Antibody design against a Lactobacillus FMN-binding domain

This site on an FMN-binding domain-containing protein from Lactobacillus mixes flexible, positively charged side chains with small hydrophobic patches and exposed backbone. Water already solvates the polar groups well, so a binder has to compensate for the water it displaces while fitting a surface built from loops, strands and a helix.

Target sequence: MKFKSGSYSSELEKPVKLKADVEIKNNQITDVKLSSAKGERKIEPELEAEFKGQIVSAQSVNIDGISSASILTKAVKSVVGNALAQARLDEESK

Starting antibody Fv: VH: EVQLVESGGGLVQPGGSLRLSCAASGFTIKDYDMHWVRQAPGKGLEWVARIDPKDGDTNYADSVKGRFTISADTSKNTAYLQMNSLRAEDTAVYYCARDPEDGLFDLFEYWGQGTLVTVSS VL: DIQMTQSPSSLSASVGDRVTITCRASQDIYDALAWYQQKPGKAPKLLIYSASTLQSGVPSRFSGSGSGTDFTLTISSLQPEDFATYYCQQWFDEAITFGQGTKVEIK

Modelled complex:
């Protein structure tokens, strides 16, 4: 999987109003920030750190998430996955 | 301090119209989804409508679609519920409600005191 | 719409009792469920969200559990101020719905 370096963002409205900001450097996911899509308020820092840690370690959204936060986990995987899709390099692209 | 104050309730005949107001203080409504939730006397809670004041996106319960319109005026920090073609079953206390501080979920952390709408012949 | 069915509709209990209220969703809603307490003449108060997360300022005797379709609110030792009506609410889809309520009365 190849990613173009940069900052990418995606938002989800339902079932969770969530925004993800993903940083990619040298074909590596280096940061994931998670906030409310409403006014970009921060989510609980411990939840953000756990999701970031899992995604950065896996270099993908293929993660276990947080079992006690199943709808939030589903939303995080979707919104980060959408941001990563923006960063993908197609082999035929410019 | 977050406060929501409903007004505009009263007695109205079937087929009539009424506009409710929800004056918000302690926060900027543009940053939150705003809701109306009603409760008929002696009955349970029923969600009525949602608005995102930033872009005007709305959702309605099937029971009120086509008759009620939720709106917001961010300059007055106020949400509204325009109720048309009122029926006896619309008789209820109407609450204004706001989602939680983190803004992630459609659930109701803050509520107003409610305003009574009575639809009677 | 997602139907939310509470059980029981009412119950009588004494101070100090353990009280259990259930809520069933007509489809999988993951943990997109909240519990509210309402006293007569007052607006509802949020107790629990995401099925099990206690709202700030809510006493620890309240707990929530469940995921998917079956959810439980538990009050471990009922206090005089806990006599109220309790509602569950799903926020999984655009059409927000509540359970019918469970009235907890003094025995």
């Amino acid at each position: 999987m190849k990613f173009k370096s940069g900052s990418y963002s995606s938002e989800l409205e339902k079932p969770v109003k969530l925004k993800a900001d993903v940083e990619i450097k040298n074909n590596q996911i280096t940061d994931v920030k998670l906030s409310s899509a409403k006014g970009e308020r921060k989510i609980e820092p411990e939840l953000e750190a756990e999701f970031k840690g899992q995604i950065v370690s896996a270099q993908s959204v293929n993660i276990d998430g947080i079992s006690s936060a199943s709808i939030l986990t589903k939303a995080v995987k979707s919104v980060v996955g959408n941001a990563l899709a923006q960063a993908r390099l197609d082999e035929e692209s410019k | 301090e977050v406060q929501l104050v409903e007004s505009g309730g009263g007695l109205v005949q079937p087929g009539g119209s009424l506009r409710l107001s929800c004056a918000a203080s302690g926060f900027t409504i543009k940053d939150y989804d705003m809701h109306w939730v009603r409760q008929a006397p002696g009955k349970g809670l029923e969600w009525v409508a949602r608005i995102d004041p930033k872009d005007g996106d709305t959702n309605y319960a099937d029971s009120v679609k086509g008759r009620f319109t939720i709106s917001a005026d961010t300059s007055k920090n106020t949400a509204y519920l325009q109720m048309n073609s009122l029926r006896a079953e619309d008789t209820a206390v109407y609450y204004c409600a706001r989602d939680p501080e983190d803004g992630l979920f459609d659930l109701f952390e803050y509520w107003g005191q409610g305003t009574l709408v009575t639809v009677s012949s | 719409d997602i139907q939310m069915t509470q059980s029981p509709s009412s119950l009588s209990a004494s101070v100090g009792d353990r009280v259990t209220i259930t809520c069933r969703a007509s489809q999988d809603i993951y943990d997109a469920l909240a519990w509210y307490q309402q006293k007569p003449g007052k607006a509802p108060k949020l107790l629990i969200y995401s099925a099990s997360t206690l709202q700030s300022g809510v006493p620890s005797r309240f707990s929530g559990s469940g995921s998917g379709t079956d959810f439980t609110l538990t009050i471990s030792s009922l206090q005089p101020e806990d006599f109220a009506t309790y509602y569950c609410q799903q926020w999984f889809d655009e059409a927000i719905t509540f359970g019918q309520g469970t009235k907890v009365e003094i025995k």

Numbering is sequential along each chain, and residues without a heavy-chain or light-chain label belong to the target. All structures and binding effects here are computed rather than measured, and may be mistaken.

At the start, the heavy-chain loops face the region around Lys17, Lys38 and Arg41, while the light-chain loops meet the helix bearing Ser70, Ile71 and Lys74. Both chains reach Lys14. Each step changes the best design so far, called the template, and is compared with it.

Step 1. Heavy-chain P100E with light-chain F92Y and E94V gives a predicted gain. In CDR-L3, the phenylalanine touches only Ile71, whereas the tyrosine also lies against Pro15 and Lys74. The valine keeps the glutamate's packing with Lys14, and heavy-chain position 100 has no lasting contact before or after. The wider aromatic contact is a plausible cause, though no change is tested alone. All three enter the template.

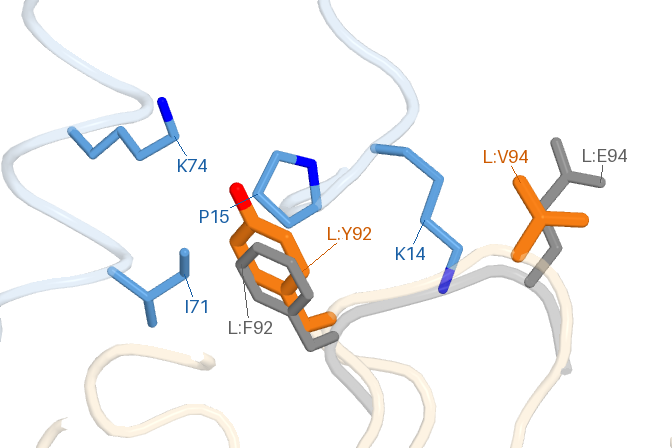
Light-chain F92Y and E94V with Lys14, Pro15, Ile71 and Lys74, showing old side chains in gray, new ones in orange and target residues in blue. In every panel, a dashed line is a polar contact in that particular model; the text goes by what most predictions agree on, which may be fewer bonds.

Step 2. Light-chain Y30N and D93W are expected to reduce affinity. The CDR-L1 tyrosine lies across Ser70, Ile71 and Lys74. Asparagine still touches the last two and hydrogen-bonds to Ser70, but neighbouring light-chain Asp31 loses hydrogen bonds to that serine. In CDR-L3, tryptophan only grazes Lys14, where the aspartate's backbone makes a hydrogen bond. Either disturbance could explain the result, and neither change is kept.

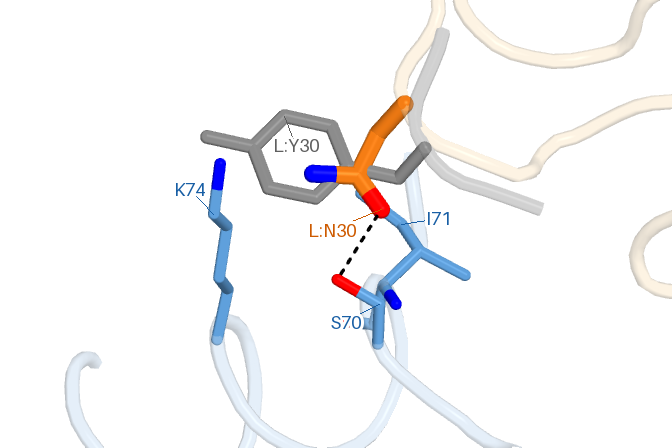
Light-chain Y30N beside Ser70, Ile71 and Lys74.

Step 3. Heavy-chain D52L, D99E and L104P come out far behind in the prediction. The variant cannot be placed reliably on the target, so any explanation rests on the template, which stays. There, the aspartates pair with Lys38 and Lys17 respectively, and heavy-chain Leu104 sits against Val16, Ser36 and Ile43 while bonding backbone to backbone with Lys17. Proline, lacking an amide hydrogen, may disrupt that bond, and leucine cannot form a salt bridge.

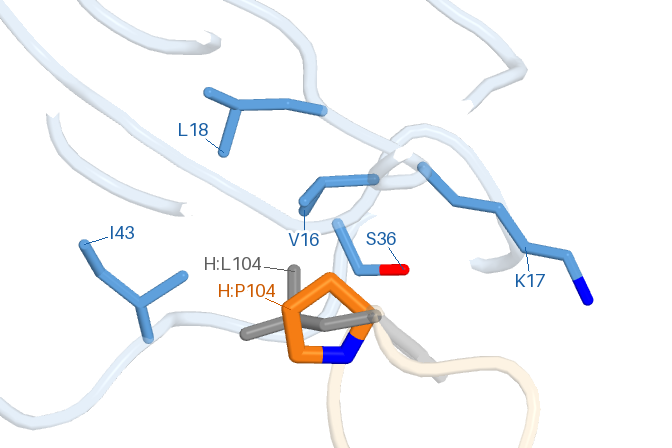
Heavy-chain L104P among Val16, Lys17, Leu18, Ser36 and Ile43.

Step 4. Heavy-chain Y32Q and D99E with light-chain D31L bring a large predicted loss and are dropped. No dependable pose emerges. In the template, the side chain of light-chain Asp31 hydrogen-bonds to the backbone of Ser70 and Ile71, which leucine cannot do. Glutamine also removes the ring lying against Arg41, and the longer glutamate may misplace the charge that meets Lys17.

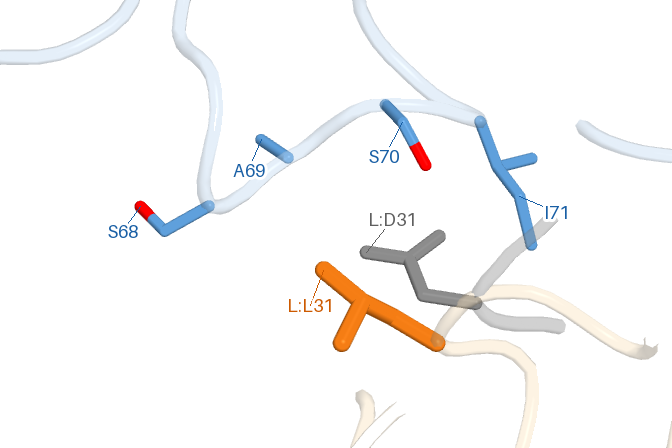
Light-chain D31L with Ser68, Ala69, Ser70 and Ile71.

Step 5. Heavy-chain Y32H and D52N are expected to reduce affinity sharply. The template's tyrosine both packs against Arg41 and hydrogen-bonds to it, and its aspartate pairs with Lys38. Histidine has less reach and asparagine has no charge, so these modest changes may weaken both contacts. The variant's own placement is uncertain, and the template stands.

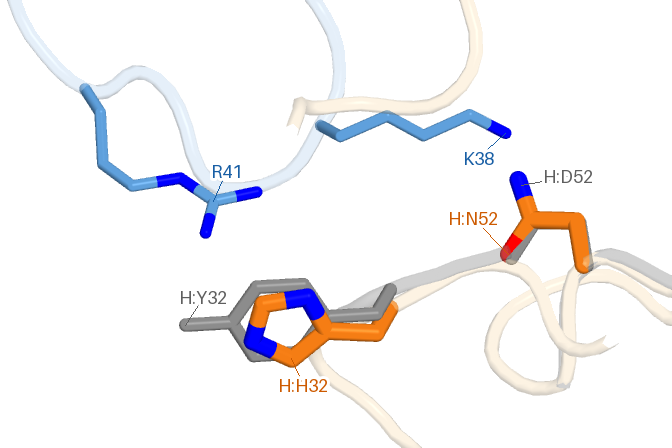
Heavy-chain D52N and Y32H, overlaid on the template's pose, with Lys38 and Arg41.

Step 6. With heavy-chain D33S and light-chain V94L, the design falls far behind in the prediction and is set aside. It has no clear binding mode. Heavy-chain Asp33 in CDR-H1 forms salt bridges to both Lys17 and Lys38, which a neutral serine cannot replace. That seems the likelier cause, although the larger leucine beside Lys14 may contribute.

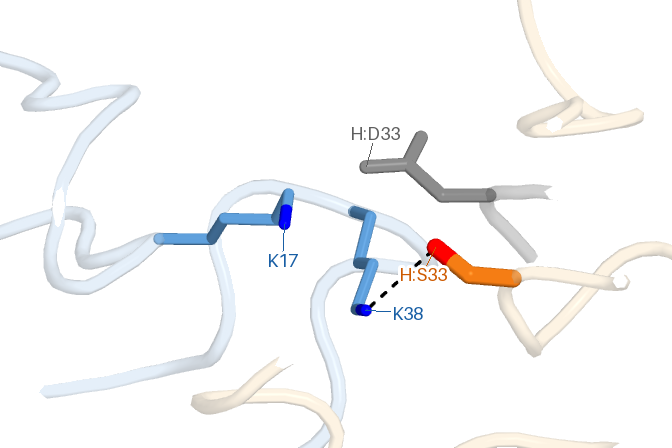
Heavy-chain D33S with Lys17 and Lys38.

Step 7. Heavy-chain Y32S and D52N with light-chain D31Q produce a large predicted loss. The new contacts are unresolved, but the changes remove the ring at Arg41, a charge at Lys38 and the short carboxylate at Ser70 and Ile71. Glutamine can still accept hydrogen bonds, yet may be too long for that backbone site. None is retained.

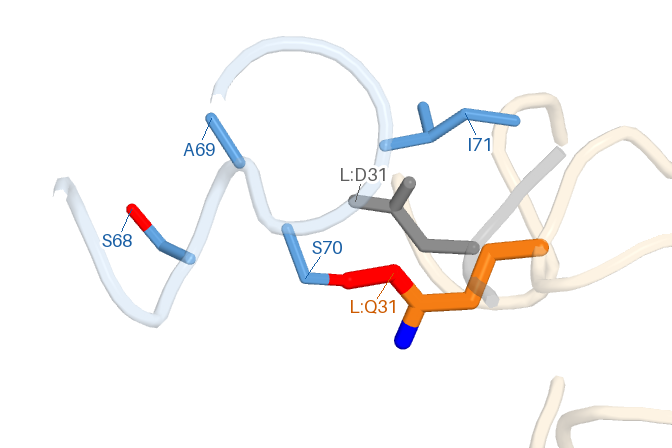
Light-chain D31Q next to target residues Ser68 through Ile71.

Step 8. Heavy-chain D33W and D106G with light-chain D93Q are expected to reduce affinity greatly, leaving the template as it is. The two heavy-chain aspartates together engage Lys14, Lys17 and Lys38. Losing both charges while adding a bulky indole could explain why no convincing complex is modelled. Light-chain Asp93 bonds to Lys14 through its backbone, so its replacement is harder to interpret.

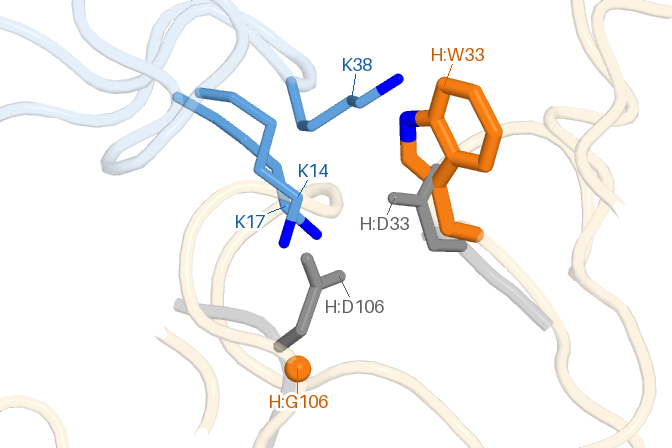
Heavy-chain D33W and D106G, overlaid on the template's pose, with Lys14, Lys17 and Lys38.

Step 9. Heavy-chain D102S and L107A come out ahead in the prediction. Serine keeps the backbone hydrogen bond to Ser36 and removes a negative charge near Glu44, probably easing repulsion. Heavy-chain position 107 makes no persistent contact either way, but could influence the shape of CDR-H3. Elsewhere, heavy-chain Leu104 gains packing with Leu18 and heavy-chain Asp31 with Gly39, while heavy-chain Gly103 loses its bond to Ser36. Both changes join the template.

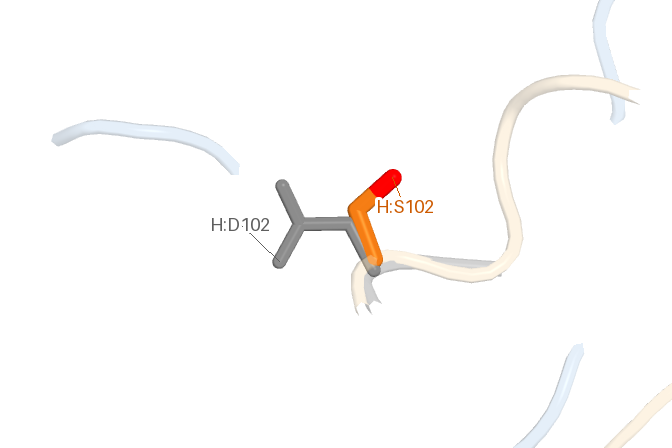
Heavy-chain D102S, with no target residue near enough to be drawn.

Step 10. Heavy-chain D99N and S102D give a predicted loss and are not kept. The salt bridge from heavy-chain Asp99 to Lys17 dwindles to a glancing contact with asparagine. The restored aspartate bonds through its backbone to Arg41 as well as Ser36, and heavy-chain Asp33 gains packing with Lys17, but heavy-chain Tyr32 loses its hydrogen bond to Arg41. The missing charge pair plausibly outweighs the additions, though the reversion may cost something too.

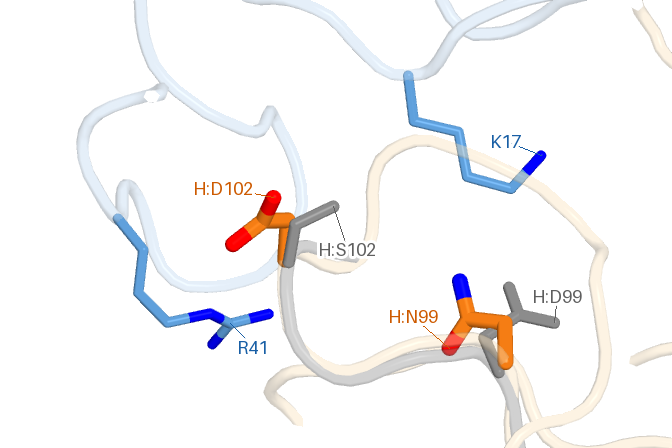
Heavy-chain S102D and D99N with Lys17 and Arg41.

Step 11. Heavy-chain D31E and L104Y come out far behind in the prediction. Glutamate adds a salt bridge to Arg41. Tyrosine keeps the leucine's contacts, reaches Ser35 and hydrogen-bonds to the backbone of Lys42 and Ile43. Heavy-chain Ser102 gains a backbone bond to Arg41, while light-chain Asp31 loses one to Ser70. These mostly richer contacts do not explain the result, and the template is unchanged.

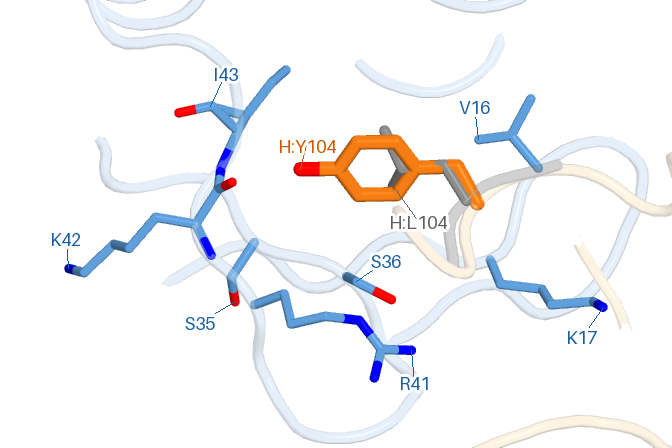
Heavy-chain L104Y among Val16, Lys17, Ser35, Ser36, Arg41, Lys42 and Ile43.

Step 12. Heavy-chain S102L and D106G with light-chain D31W are expected to reduce affinity severely and are discarded. No trustworthy pose is found. Glycine removes the salt bridges to Lys14 and Lys17, and tryptophan puts a large ring where a small acceptor meets the helix backbone. Either could be damaging, while the leucine replaces a residue that bonds to Ser36 through its main chain.

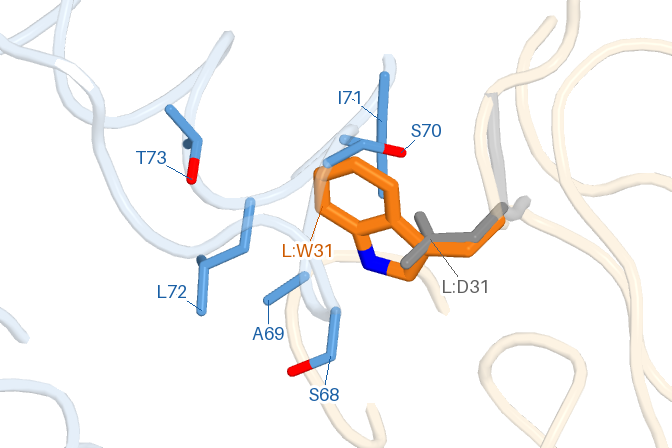
Light-chain D31W, overlaid on the template's pose, with target residues Ser68 through Thr73.

Step 13. For heavy-chain D31E and G103D, the predicted loss is large. In the template, heavy-chain Asp31 touches Gly39 and bonds through its backbone to Arg41, while the glycine skims Lys17, Ser36, Lys38 and Arg41. An acid might seem suited to those basic neighbours, but there may be no room for it. The variant's placement is unclear, and heavy-chain D31E, also present in step 11, may share the blame. Neither is adopted.

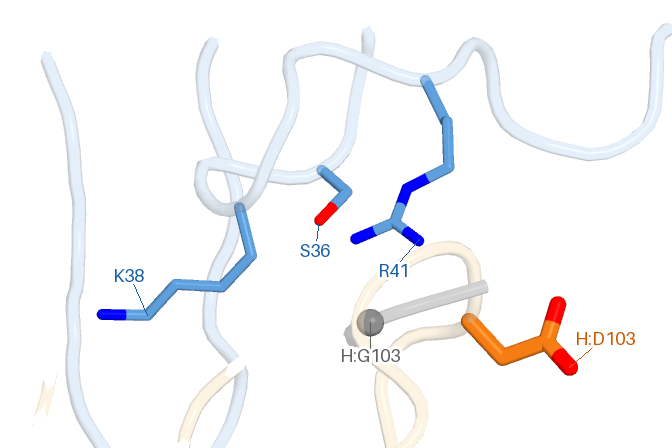
Heavy-chain G103D, overlaid on the template's pose, with Ser36, Lys38 and Arg41.

Step 14. Heavy-chain E100A and S102D with light-chain V94Y land far behind in the prediction, so the template holds. No reliable pose results. Since earlier designs with heavy-chain Asp102 do have one, suspicion falls on the other changes or the combination. Tyrosine may crowd Lys14 where valine fits, and heavy-chain Glu100, though without a stable contact, may contribute through overall charge or loop shape.

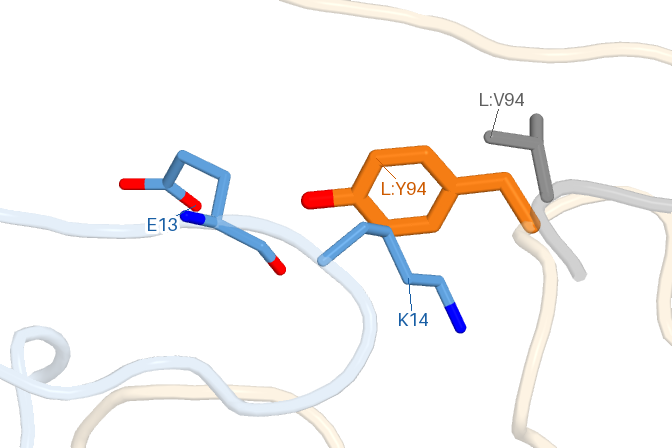
Light-chain V94Y, overlaid on the template's pose, with Glu13 and Lys14.

Step 15. Heavy-chain Y32F, G103W and D106N are expected to reduce affinity by a wide margin. Phenylalanine lacks the hydroxyl available to bond with Arg41, tryptophan adds bulk where the loop passes close to the target, and asparagine neutralizes a partner of Lys14 and Lys17. With the complex poorly defined, these possible causes cannot be separated. None goes forward.

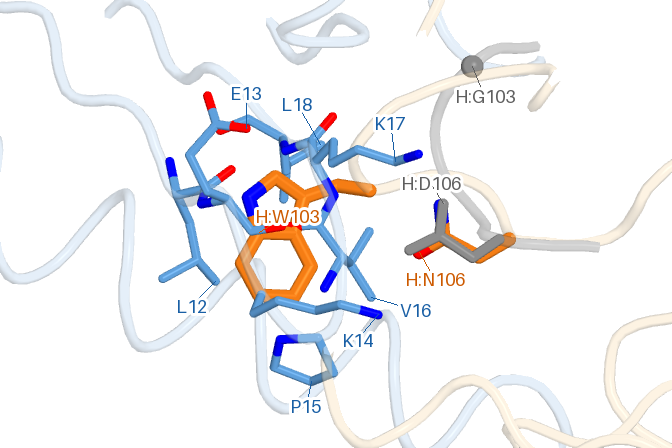
Heavy-chain G103W and D106N, overlaid on the template's pose, with target residues Leu12 through Leu18.

Step 16. Heavy-chain D52W and light-chain D31H lead to a large predicted loss and are left out. Tryptophan still rests against Lys38 but forms no salt bridge. Histidine hydrogen-bonds to Ser70, without the aspartate's hold on the Ser70 and Ile71 backbone. Heavy-chain contacts with Gly39 and Ser36 also lapse, as does the packing of light-chain Tyr30 with Ser70. Removing an acid near Glu13 apparently does not compensate.

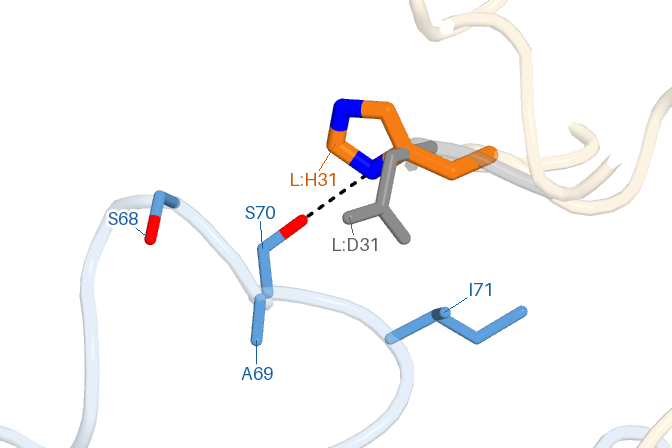
Light-chain D31H beside Ser68, Ala69, Ser70 and Ile71.

Step 17. Heavy-chain D31H, D33Y and G103Y put the design far behind in the prediction. The changes remove the salt bridges from heavy-chain Asp33 to Lys17 and Lys38, alter the residue beside Gly39 and Arg41, and replace the close-lying glycine with a ring. Lost charge and crowding are reasonable guesses, since the variant has no settled placement. The template remains.

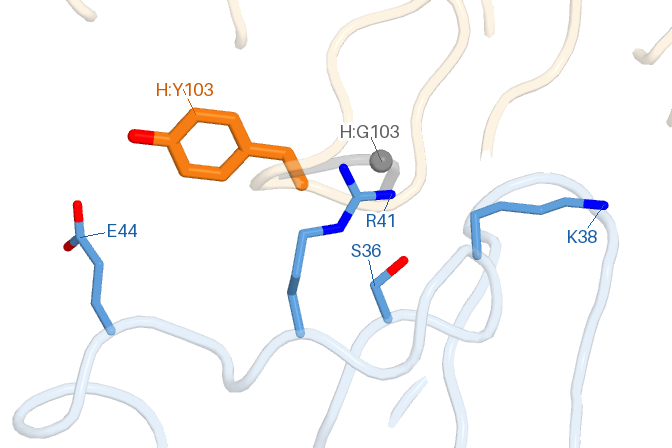
Heavy-chain G103Y, overlaid on the template's pose, with Ser36, Lys38, Arg41 and Glu44.

Step 18. Heavy-chain E101D and S102D with light-chain D31N are expected to reduce affinity steeply and are not carried forward. The new contacts cannot be assigned with confidence. The two heavy-chain positions bond through their backbones to Arg41 and Ser36, and adjacent aspartates may reshape that stretch or restore repulsion with Glu44. Asparagine matches the light-chain aspartate in size, but may hold the helix backbone less well without the charge.

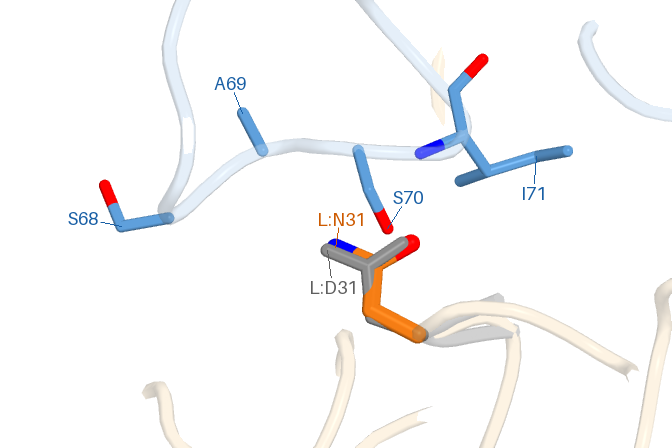
Light-chain D31N with target residues Ser68 through Ile71.

The best design overall is the template from step 9, carrying heavy-chain P100E, D102S and L107A with light-chain F92Y and E94V. It comes out far ahead of the start in the prediction, and its interface is modelled with moderate confidence.

Final sequences: VH: EVQLVESGGGLVQPGGSLRLSCAASGFTIKDYDMHWVRQAPGKGLEWVARIDPKDGDTNYADSVKGRFTISADTSKNTAYLQMNSLRAEDTAVYYCARDEESGLFDAFEYWGQGTLVTVSS VL: DIQMTQSPSSLSASVGDRVTITCRASQDIYDALAWYQQKPGKAPKLLIYSASTLQSGVPSRFSGSGSGTDFTLTISSLQPEDFATYYCQQWYDVAITFGQGTKVEIK

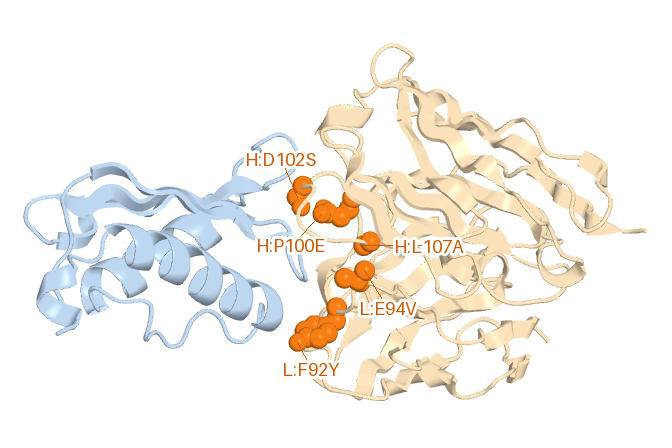
The final complex, with the target in pale blue, the binder in pale orange and side chains that differ from the start as orange spheres.

The predictions favor short acidic side chains facing the target's lysines: heavy-chain Asp33, Asp52, Asp99 and Asp106, which together pair with Lys14, Lys17 and Lys38. They also favor light-chain Asp31 at Ser70 and Ile71, where a carboxylate probably suits the exposed amides at the start of the helix. Every variant replacing one of these aspartates falls behind, though always with other changes present. Charge needs careful placement, since neutral serine is the favored choice at heavy-chain position 102, near Glu44.

For packing, the favored design sets heavy-chain Tyr32 against Arg41, and heavy-chain Leu104 against Val16, Leu18 and Ile43 with its backbone bonded to Lys17. Light-chain Tyr30 and Tyr92 cover the target's Ile71, and compact light-chain Val94 rests on Lys14. Glycine at heavy-chain position 103 appears to let CDR-H3 lie close to the surface. The predictions argue against neutralizing the paired aspartates, putting large rings in place of small interface residues, and assuming that extra contacts make a better design.